# Side-chain swaps in a nanobody against the molybdopterin synthase sulfur carrier subunit

The target was the molybdopterin synthase sulfur carrier subunit from Gammaproteobacteria.

Target sequence: MKVKVVYLARLSEDIKKSEEYVDIKDGTKISGLYDFLGLGAYGYDIFAAQNAVHASFDSIIRDNDEIAFFPTITGG

Starting nanobody, numbered sequentially rather than by an antibody scheme: EVQLVESGGGLVQPGGSLTLSCAASGFIFSKSIMAWYRQAPGKKRELVAGITDDGYRFYMDSVKGRFTISRDNAKNSVYLQMNSLRAEDTAVYYCAADDWDGEDPDEASHYWGQGTLVTVSS

Folding the sequences together gives this model.
Amino acid sequence: MKVKVVYLARLSEDIKKSEEYVDIKDGTKISGLYDFLGLGAYGYDIFAAQNAVHASFDSIIRDNDEIAFFPTITGG
Amino acid sequence: EVQLVESGGGLVQPGGSLTLSCAASGFIFSKSIMAWYRQAPGKKRELVAGITDDGYRFYMDSVKGRFTISRDNAKNSVYLQMNSLRAEDTAVYYCAADDWDGEDPDEASHYWGQGTLVTVSS
Repeated sequence: MKVKVVYLARLSEDIKKSEEYVDIKDGTKISGLYDFLGLGAYGYDIFAAQNAVHASFDSIIRDNDEIAFFPTITGG
Repeated sequence: EVQLVESGGGLVQPGGSLTLSCAASGFIFSKSIMAWYRQAPGKKRELVAGITDDGYRFYMDSVKGRFTISRDNAKNSVYLQMNSLRAEDTAVYYCAADDWDGEDPDEASHYWGQGTLVTVSS
């Protein structure tokens, strides 16, 4: 399935991208996308939004979703 | 000195509207992520809405379509327009900021306002 990934705030600057499209397996969770993209390498906590809704990393990604990743404001 | 000062809270009937404002100073507002959080009695503080420095807006599911976050970088202000208010929206609403300059990840800072009470009651 095709997913749009948006990188926000300092994450966009650290990864040197603002967005990209990725193909992933059907049934992939946001945690799986996070791991696929290697987002743990930046050393800060990252939150996700799924179609502009704040989402748990346990949320299942659907075809043509937009997943935005950004650093947490509260540090957690 | 960083300050975040919320205003606009009050008592409102179900189905009503309120606009919250947060005036910010003491950091580079245009490069910060701004957010609204809320805490109801006996509940954990929860993210309500956020807006990035590049204008991306995101919401908790229960408020999407009813609440709108916006920012005015010229006024160092962030706003939360709350429409179709429900009793479960009753909480203290907090303005929050992530002040990051892009050069050293360890220098990112998180700031909180004192909160403004919103009560939705018939």

All structures and binding changes described here came from a computational model that predicted and assessed each interface; none was measured.

## 1. I33L

In the starting design, I33 in the binder's CDR1 rested against target residues A9 and I73. Swapping it for leucine made predicted binding much stronger, and this variant became the working design.

L33 lay against target P71 instead, and three contacts appeared elsewhere: binder Y56 with target E66, binder A96 with target I73, and binder D98 with target R10. Leucine is as large as isoleucine but branches farther from the backbone, so its shape probably let the two surfaces settle together more closely.

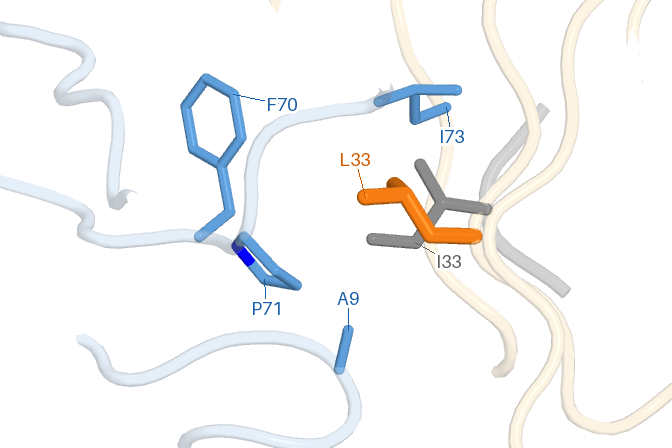
The I33L swap, with the old side chain in gray, the new one in orange, and target A9, F70, P71 and I73 in blue. Dashes in these pictures mark polar contacts in a single prediction; the text counts only contacts that most of the models share.

## 2. D99S

Binder D99, in CDR3, had no consistent contact with the target. With serine in its place, predicted binding was stronger, and the swap was carried forward.

S99 had no consistent partner either, so the effect appeared indirect. Binder K31 gained a salt bridge to target E13 and binder D98 reached target P71, although binder D53 also came near the like charge of E13. Removing a charge from the acidic CDR3 may have helped the loop sit more favorably.

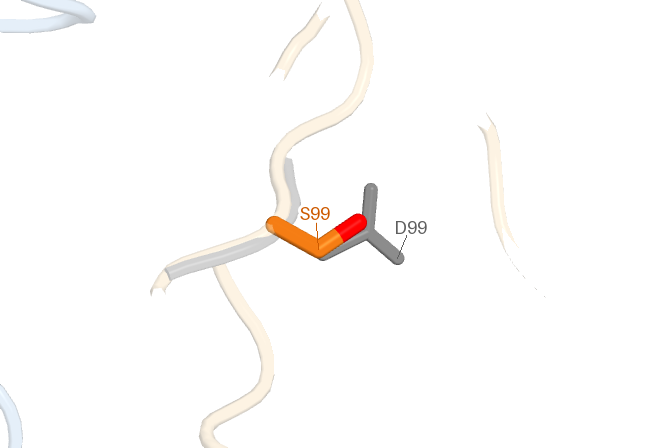
The D99S swap, with no target residue near enough to be drawn.

## 3. Y56F

Y56, in the binder's CDR2, touched target L8, E66 and A68 and formed a hydrogen bond with E66. The swap to phenylalanine removed only its hydroxyl group. Predicted binding was weaker, and the tyrosine stayed.

F56 still met L8 and A68 but lost all contact with E66. That suggested the hydroxyl was useful in its own right, as a polar tip linking a largely hydrophobic ring to the target's carboxylate.

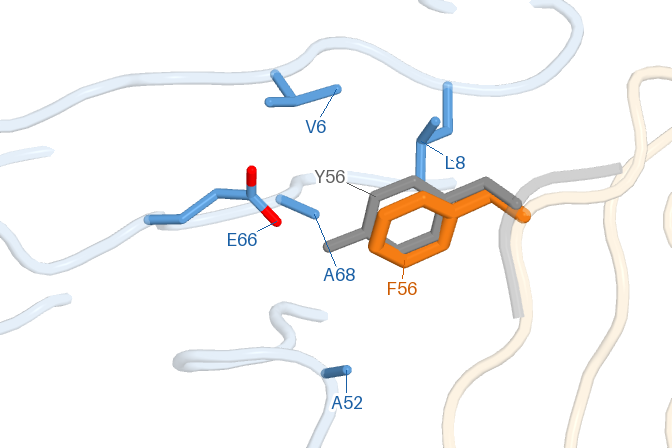
The Y56F swap beside target V6, L8, A52, E66 and A68.

## 4. D98R

Binder D98, in CDR3, formed a salt bridge with target R10 and lay against R10, P71 and I73. Reversing its charge with arginine gave much weaker predicted binding, so the variant was set aside.

R98 kept the P71 contact and hydrogen-bonded to the backbone of target T72, but it placed a positive charge beside R10. Turning an attraction into a repulsion was the likely main cost. Packing changed elsewhere too, with binder L33 shifting from target P71 to I73.

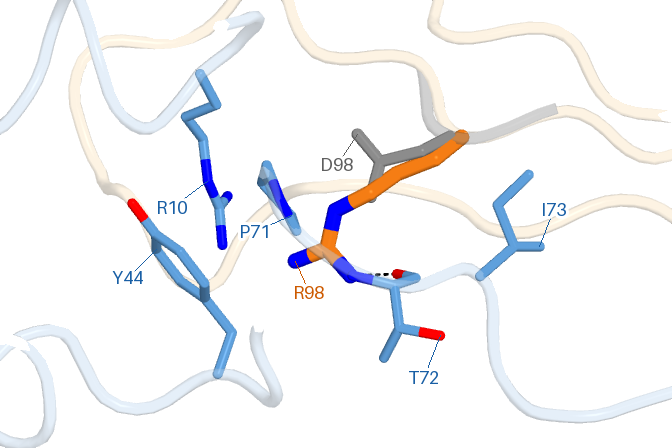
The D98R swap with target R10, Y44, P71, T72 and I73.

## 5. D98M

Methionine, flexible and uncharged, next replaced binder D98, the salt-bridge partner of target R10. Predicted binding came out weaker than for the working design, which kept its aspartate.

M98 touched the same three target residues, R10, P71 and I73, but could not form the salt bridge. Binder L33 also lost its packing against target P71, as did binder Y56 against target E66. Filling the space was apparently no substitute for pairing the charge.

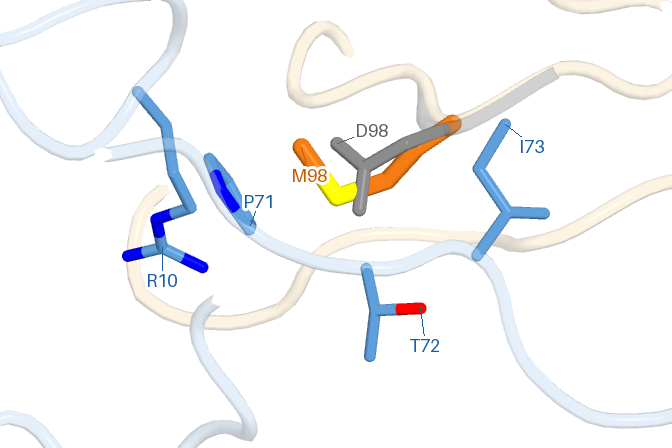
The D98M swap near target R10, P71, T72 and I73.

## 6. D98W

This variant put tryptophan in place of binder D98, amid target R10, P71 and I73. The result was much weaker predicted binding, and the swap was dropped.

W98 retained all three neighbors without the salt bridge, just as methionine had. Nearby, binder W100 no longer lay against target E13. The larger penalty may have reflected the difficulty of fitting a bulky, rigid ring, on top of the lost charge.

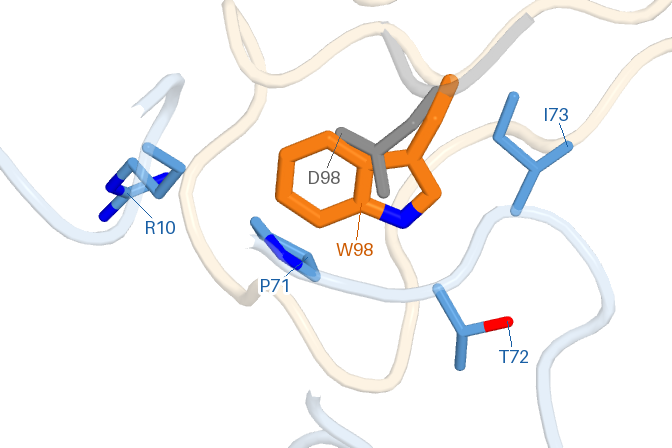
The D98W swap alongside target R10, P71, T72 and I73.

## 7. F58M

F58, in the binder's CDR2, sat against target A52 and F70. When it became methionine, predicted binding was much weaker, and the working design retained F58.

M58 still touched F70 but traded target A52 for H54. Two contacts from the binder's CDR3 also disappeared, D98 with target P71 and P105 with target R10. Both side chains are hydrophobic, so this patch probably favored the flat, rigid shape of an aromatic ring.

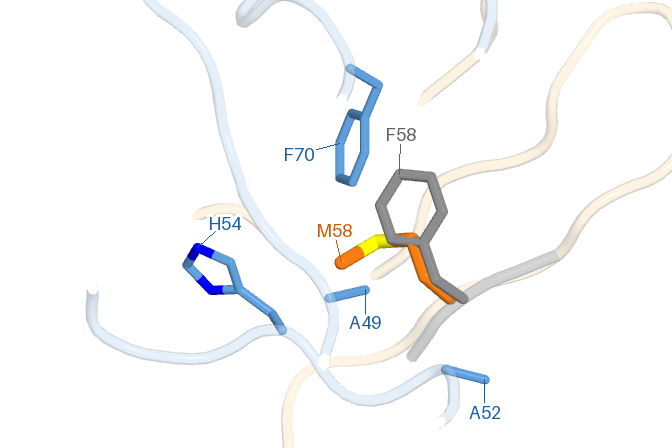
The F58M swap with target A49, A52, H54 and F70.

## 8. T52I

Binder T52, in CDR2, contacted target L8. Isoleucine kept its branched shape while replacing the hydroxyl with a larger hydrocarbon group. Predicted binding became much weaker, and the swap was not kept.

I52 still touched L8, and binder L33 gained a contact with target A9, so the contacts did not explain the loss. One possibility was that the site had too little room for a larger side chain.

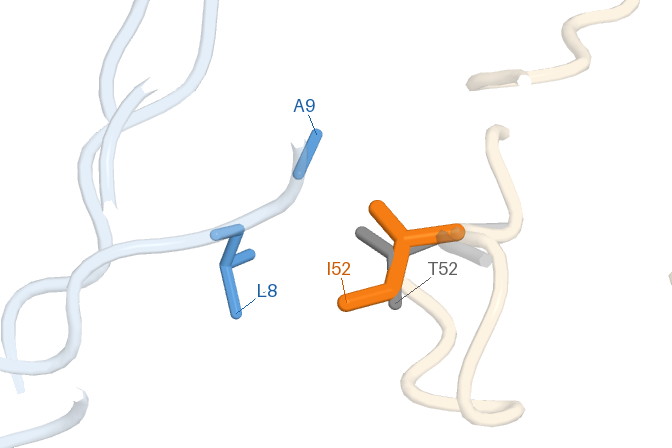
The T52I swap next to target L8 and A9.

## 9. D98N

Binder D98, paired with target R10 and touching P71 and I73, was changed to asparagine, which has nearly the same shape but no charge. This variant showed weaker predicted binding and was set aside.

N98 kept only the I73 contact. A new hydrogen bond from binder W112 to the backbone of target G75 evidently did not compensate. Because size hardly changed, this comparison pointed more directly to the value of the negative charge.

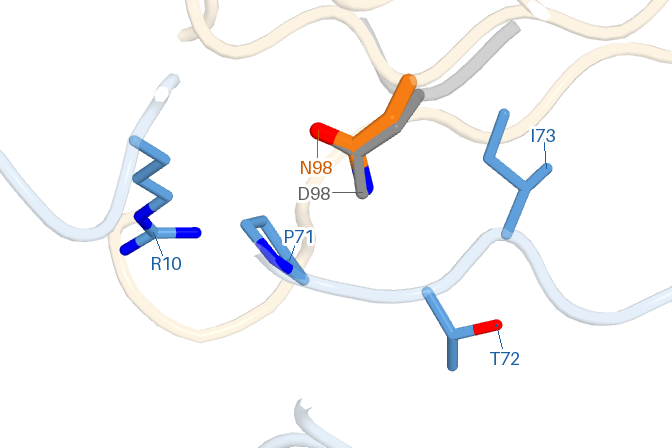
The D98N swap beside target R10, P71, T72 and I73.

## 10. D98L

Leucine offered a nonpolar side chain with the same branching pattern as binder D98, the partner of target R10. Predicted binding was weaker, leaving the working design unchanged.

L98 lay against target P71 and I73 but lost R10. Every replacement tried here had removed the salt bridge, along with the packing of binder L33 against target P71 and binder Y56 against target E66. The aspartate may therefore have helped position the wider interface.

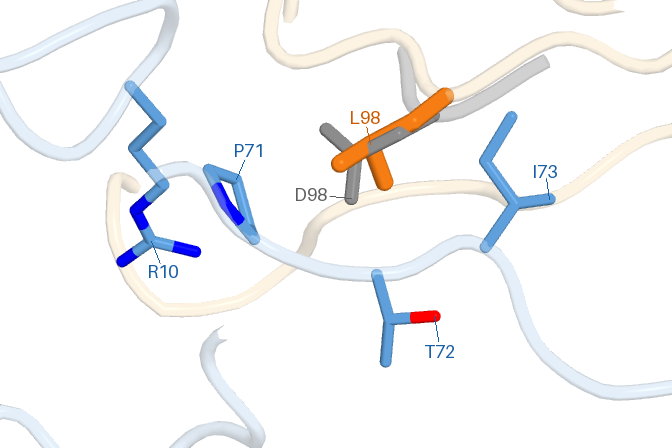
The D98L swap among target R10, P71, T72 and I73.

## 11. W100E

W100, in the binder's CDR3, covered target A9, R10 and E13 and hydrogen-bonded to E13. Glutamate at this position made predicted binding much weaker, so the tryptophan remained.

The model could not place E100 reliably, which left its contacts uncertain. On chemical grounds, the swap probably cost a broad packing surface and a hydrogen-bond donor while bringing a negative charge toward target E13.

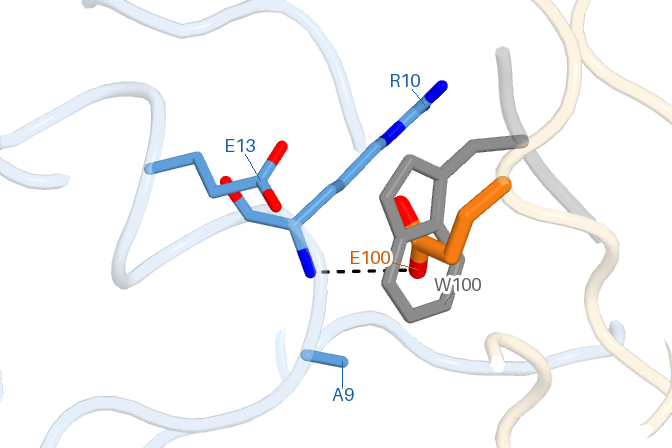
The W100E swap with target A9, R10 and E13.

## 12. Y59F

Binder Y59, in CDR2, formed backbone-to-backbone hydrogen bonds with target A52 and H54. After the swap to phenylalanine, predicted binding was essentially unchanged, and the working design kept Y59.

F59 made the same hydrogen bonds, and binder L47 picked up a contact with target F70. Unlike binder Y56, this tyrosine engaged the target through its main chain, which likely explained why its hydroxyl was dispensable.

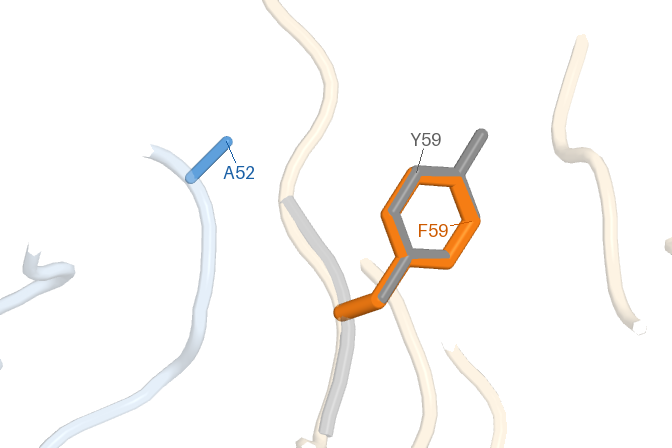
The Y59F swap near target A52.

## 13. H110Y

H110, in the binder's CDR3, touched I73 and T74 in the target's C-terminal tail. It also hydrogen-bonded to the backbone of T72 and T74 and to the T74 side chain. Replacing it with tyrosine led to much weaker predicted binding, and the variant was dropped.

Y110 still touched I73 and formed a hydrogen bond with target R10, but all of the histidine's hydrogen bonds to the tail were gone. Binder R45 also lost its bond to the backbone of target G75. Tyrosine probably could not reproduce the geometry of histidine's compact ring and its two nitrogens.

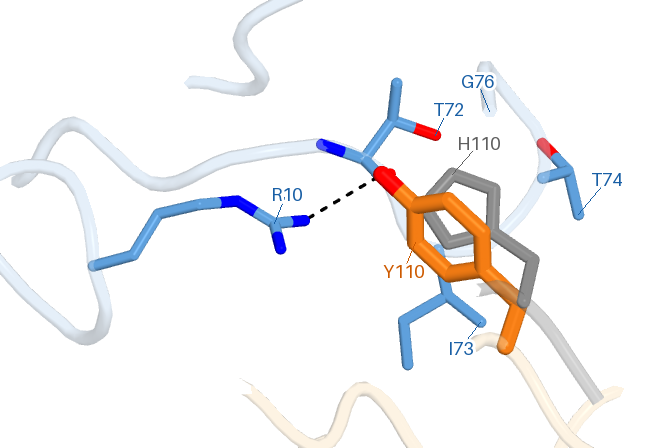
The H110Y swap with target R10, T72, I73, T74 and G76.

## 14. Y56V

Binder Y56, which spanned target L8, E66 and A68 and hydrogen-bonded to E66, was shortened to valine. Much weaker predicted binding followed, and Y56 was retained.

V56 reached only L8. Phenylalanine had lost E66 at a smaller cost, whereas valine lost A68 as well. Together, the two variants suggested that the ring and the hydroxyl each contributed.

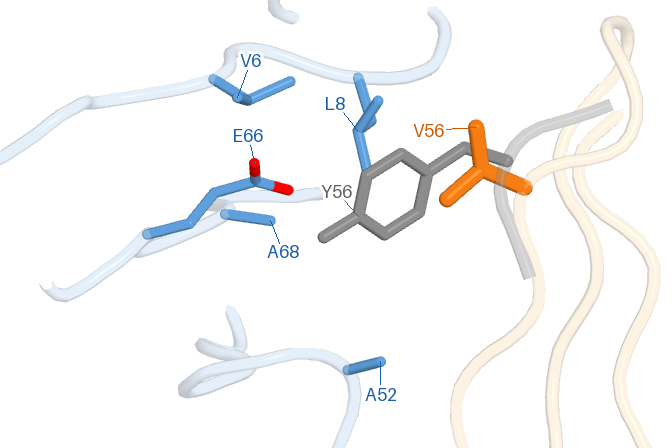
The Y56V swap alongside target V6, L8, A52, E66 and A68.

## 15. T52A

Binder T52, resting against target L8, was trimmed to alanine. Predicted binding was stronger, and the swap joined I33L and D99S in the working design.

The alanine kept the L8 contact while its neighbors gained others: binder F58 reached target L8 and A49, and binder L47 met target F70. A smaller residue probably let the surrounding hydrophobic groups pack more closely, a reading that also fitted the result with isoleucine.

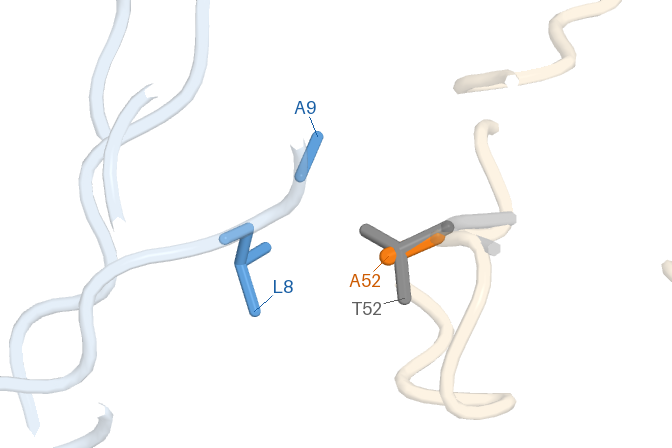
The T52A swap beside target L8 and A9.

## 16. H110Y with T52A in place

In the updated working design, binder H110 still touched target I73 and T74 and hydrogen-bonded to T72 and T74. The swap to tyrosine made predicted binding much weaker in this background too, and the histidine stayed.

Y110 was left with only a hydrogen bond to target R10. Binder R45 again lost target G75, while binder W100 lost its contact with target A9 and its hydrogen bond to E13. The repeated penalty supported the idea that histidine's bonds to the tail mattered regardless of the change in CDR2.

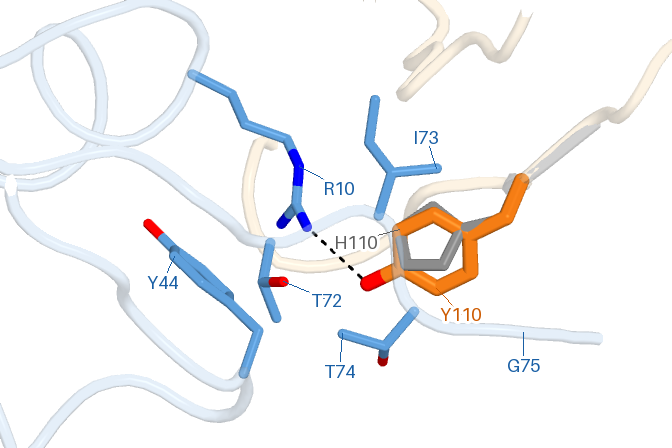
The H110Y swap near target R10, Y44, T72, I73, T74 and G75.

## 17. A52D

The binder's A52, in contact with target L8, was changed to aspartate. This made predicted binding much weaker, so the alanine was kept.

D52 still touched L8, but binder D98 lost its packing against target R10 and P71, and binder R45 lost its hydrogen bond to target G75. Aspartate added bulk where a small residue seemed to fit best, and burying a charge beside a leucine probably carried a further cost.

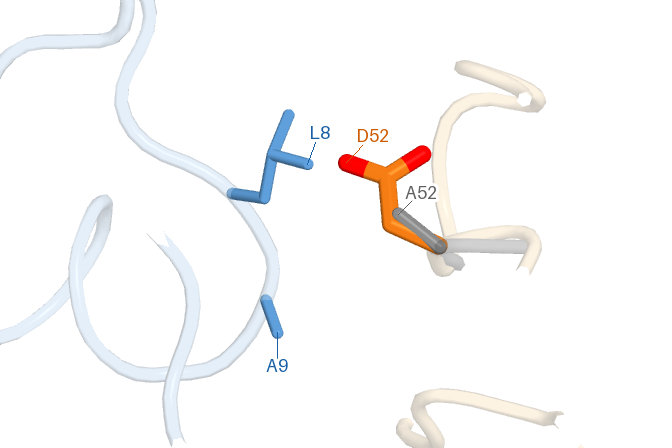
The binder's A52D swap with target L8 and A9.

## The final design and what the predictions favor

The best design overall carried I33L, D99S and T52A. Its predicted binding was much stronger than that of the starting design, and its interface was modelled with confidence.

Final sequence: EVQLVESGGGLVQPGGSLTLSCAASGFIFSKSLMAWYRQAPGKKRELVAGIADDGYRFYMDSVKGRFTISRDNAKNSVYLQMNSLRAEDTAVYYCAADSWDGEDPDEASHYWGQGTLVTVSS

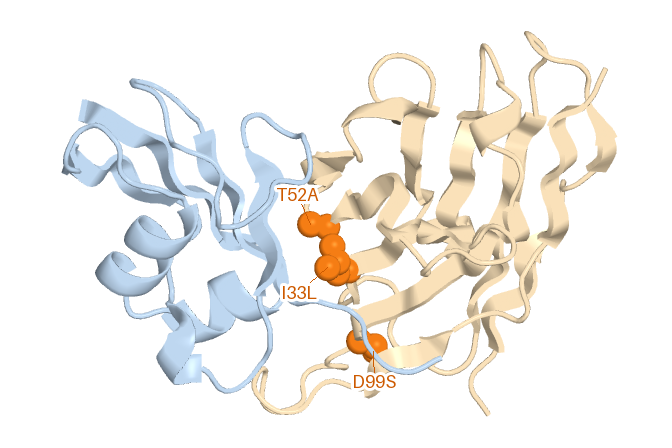
The whole final complex, with the target in pale blue, the binder in pale orange, and side chains that differ from the start as orange spheres.

Around target L8, A68, F70 and P71, the predictions favor closely fitted hydrophobic groups. On the binder, that means leucine over isoleucine at 33, an aromatic ring at 58, and a small, uncharged alanine at 52. Binder position 56 is best served by tyrosine, which combines ring packing with a hydrogen bond to target E66. Position 59 binds through its backbone and tolerates either tyrosine or phenylalanine.

Around target R10, E13 and the C-terminal tail, the predictions favor specific partners in the binder's CDR3: aspartate at 98 to pair with R10, tryptophan at 100 to cover A9, R10 and E13, and histidine at 110 to hydrogen-bond with T72 and T74. Serine is preferred to aspartate at 99, even without a steady contact.

The binder changes to avoid, according to the predictions, are added bulk or charge at 52, a neutral or positive residue at 98, loss of the rings at 56, 58 or 100, and tyrosine at 110.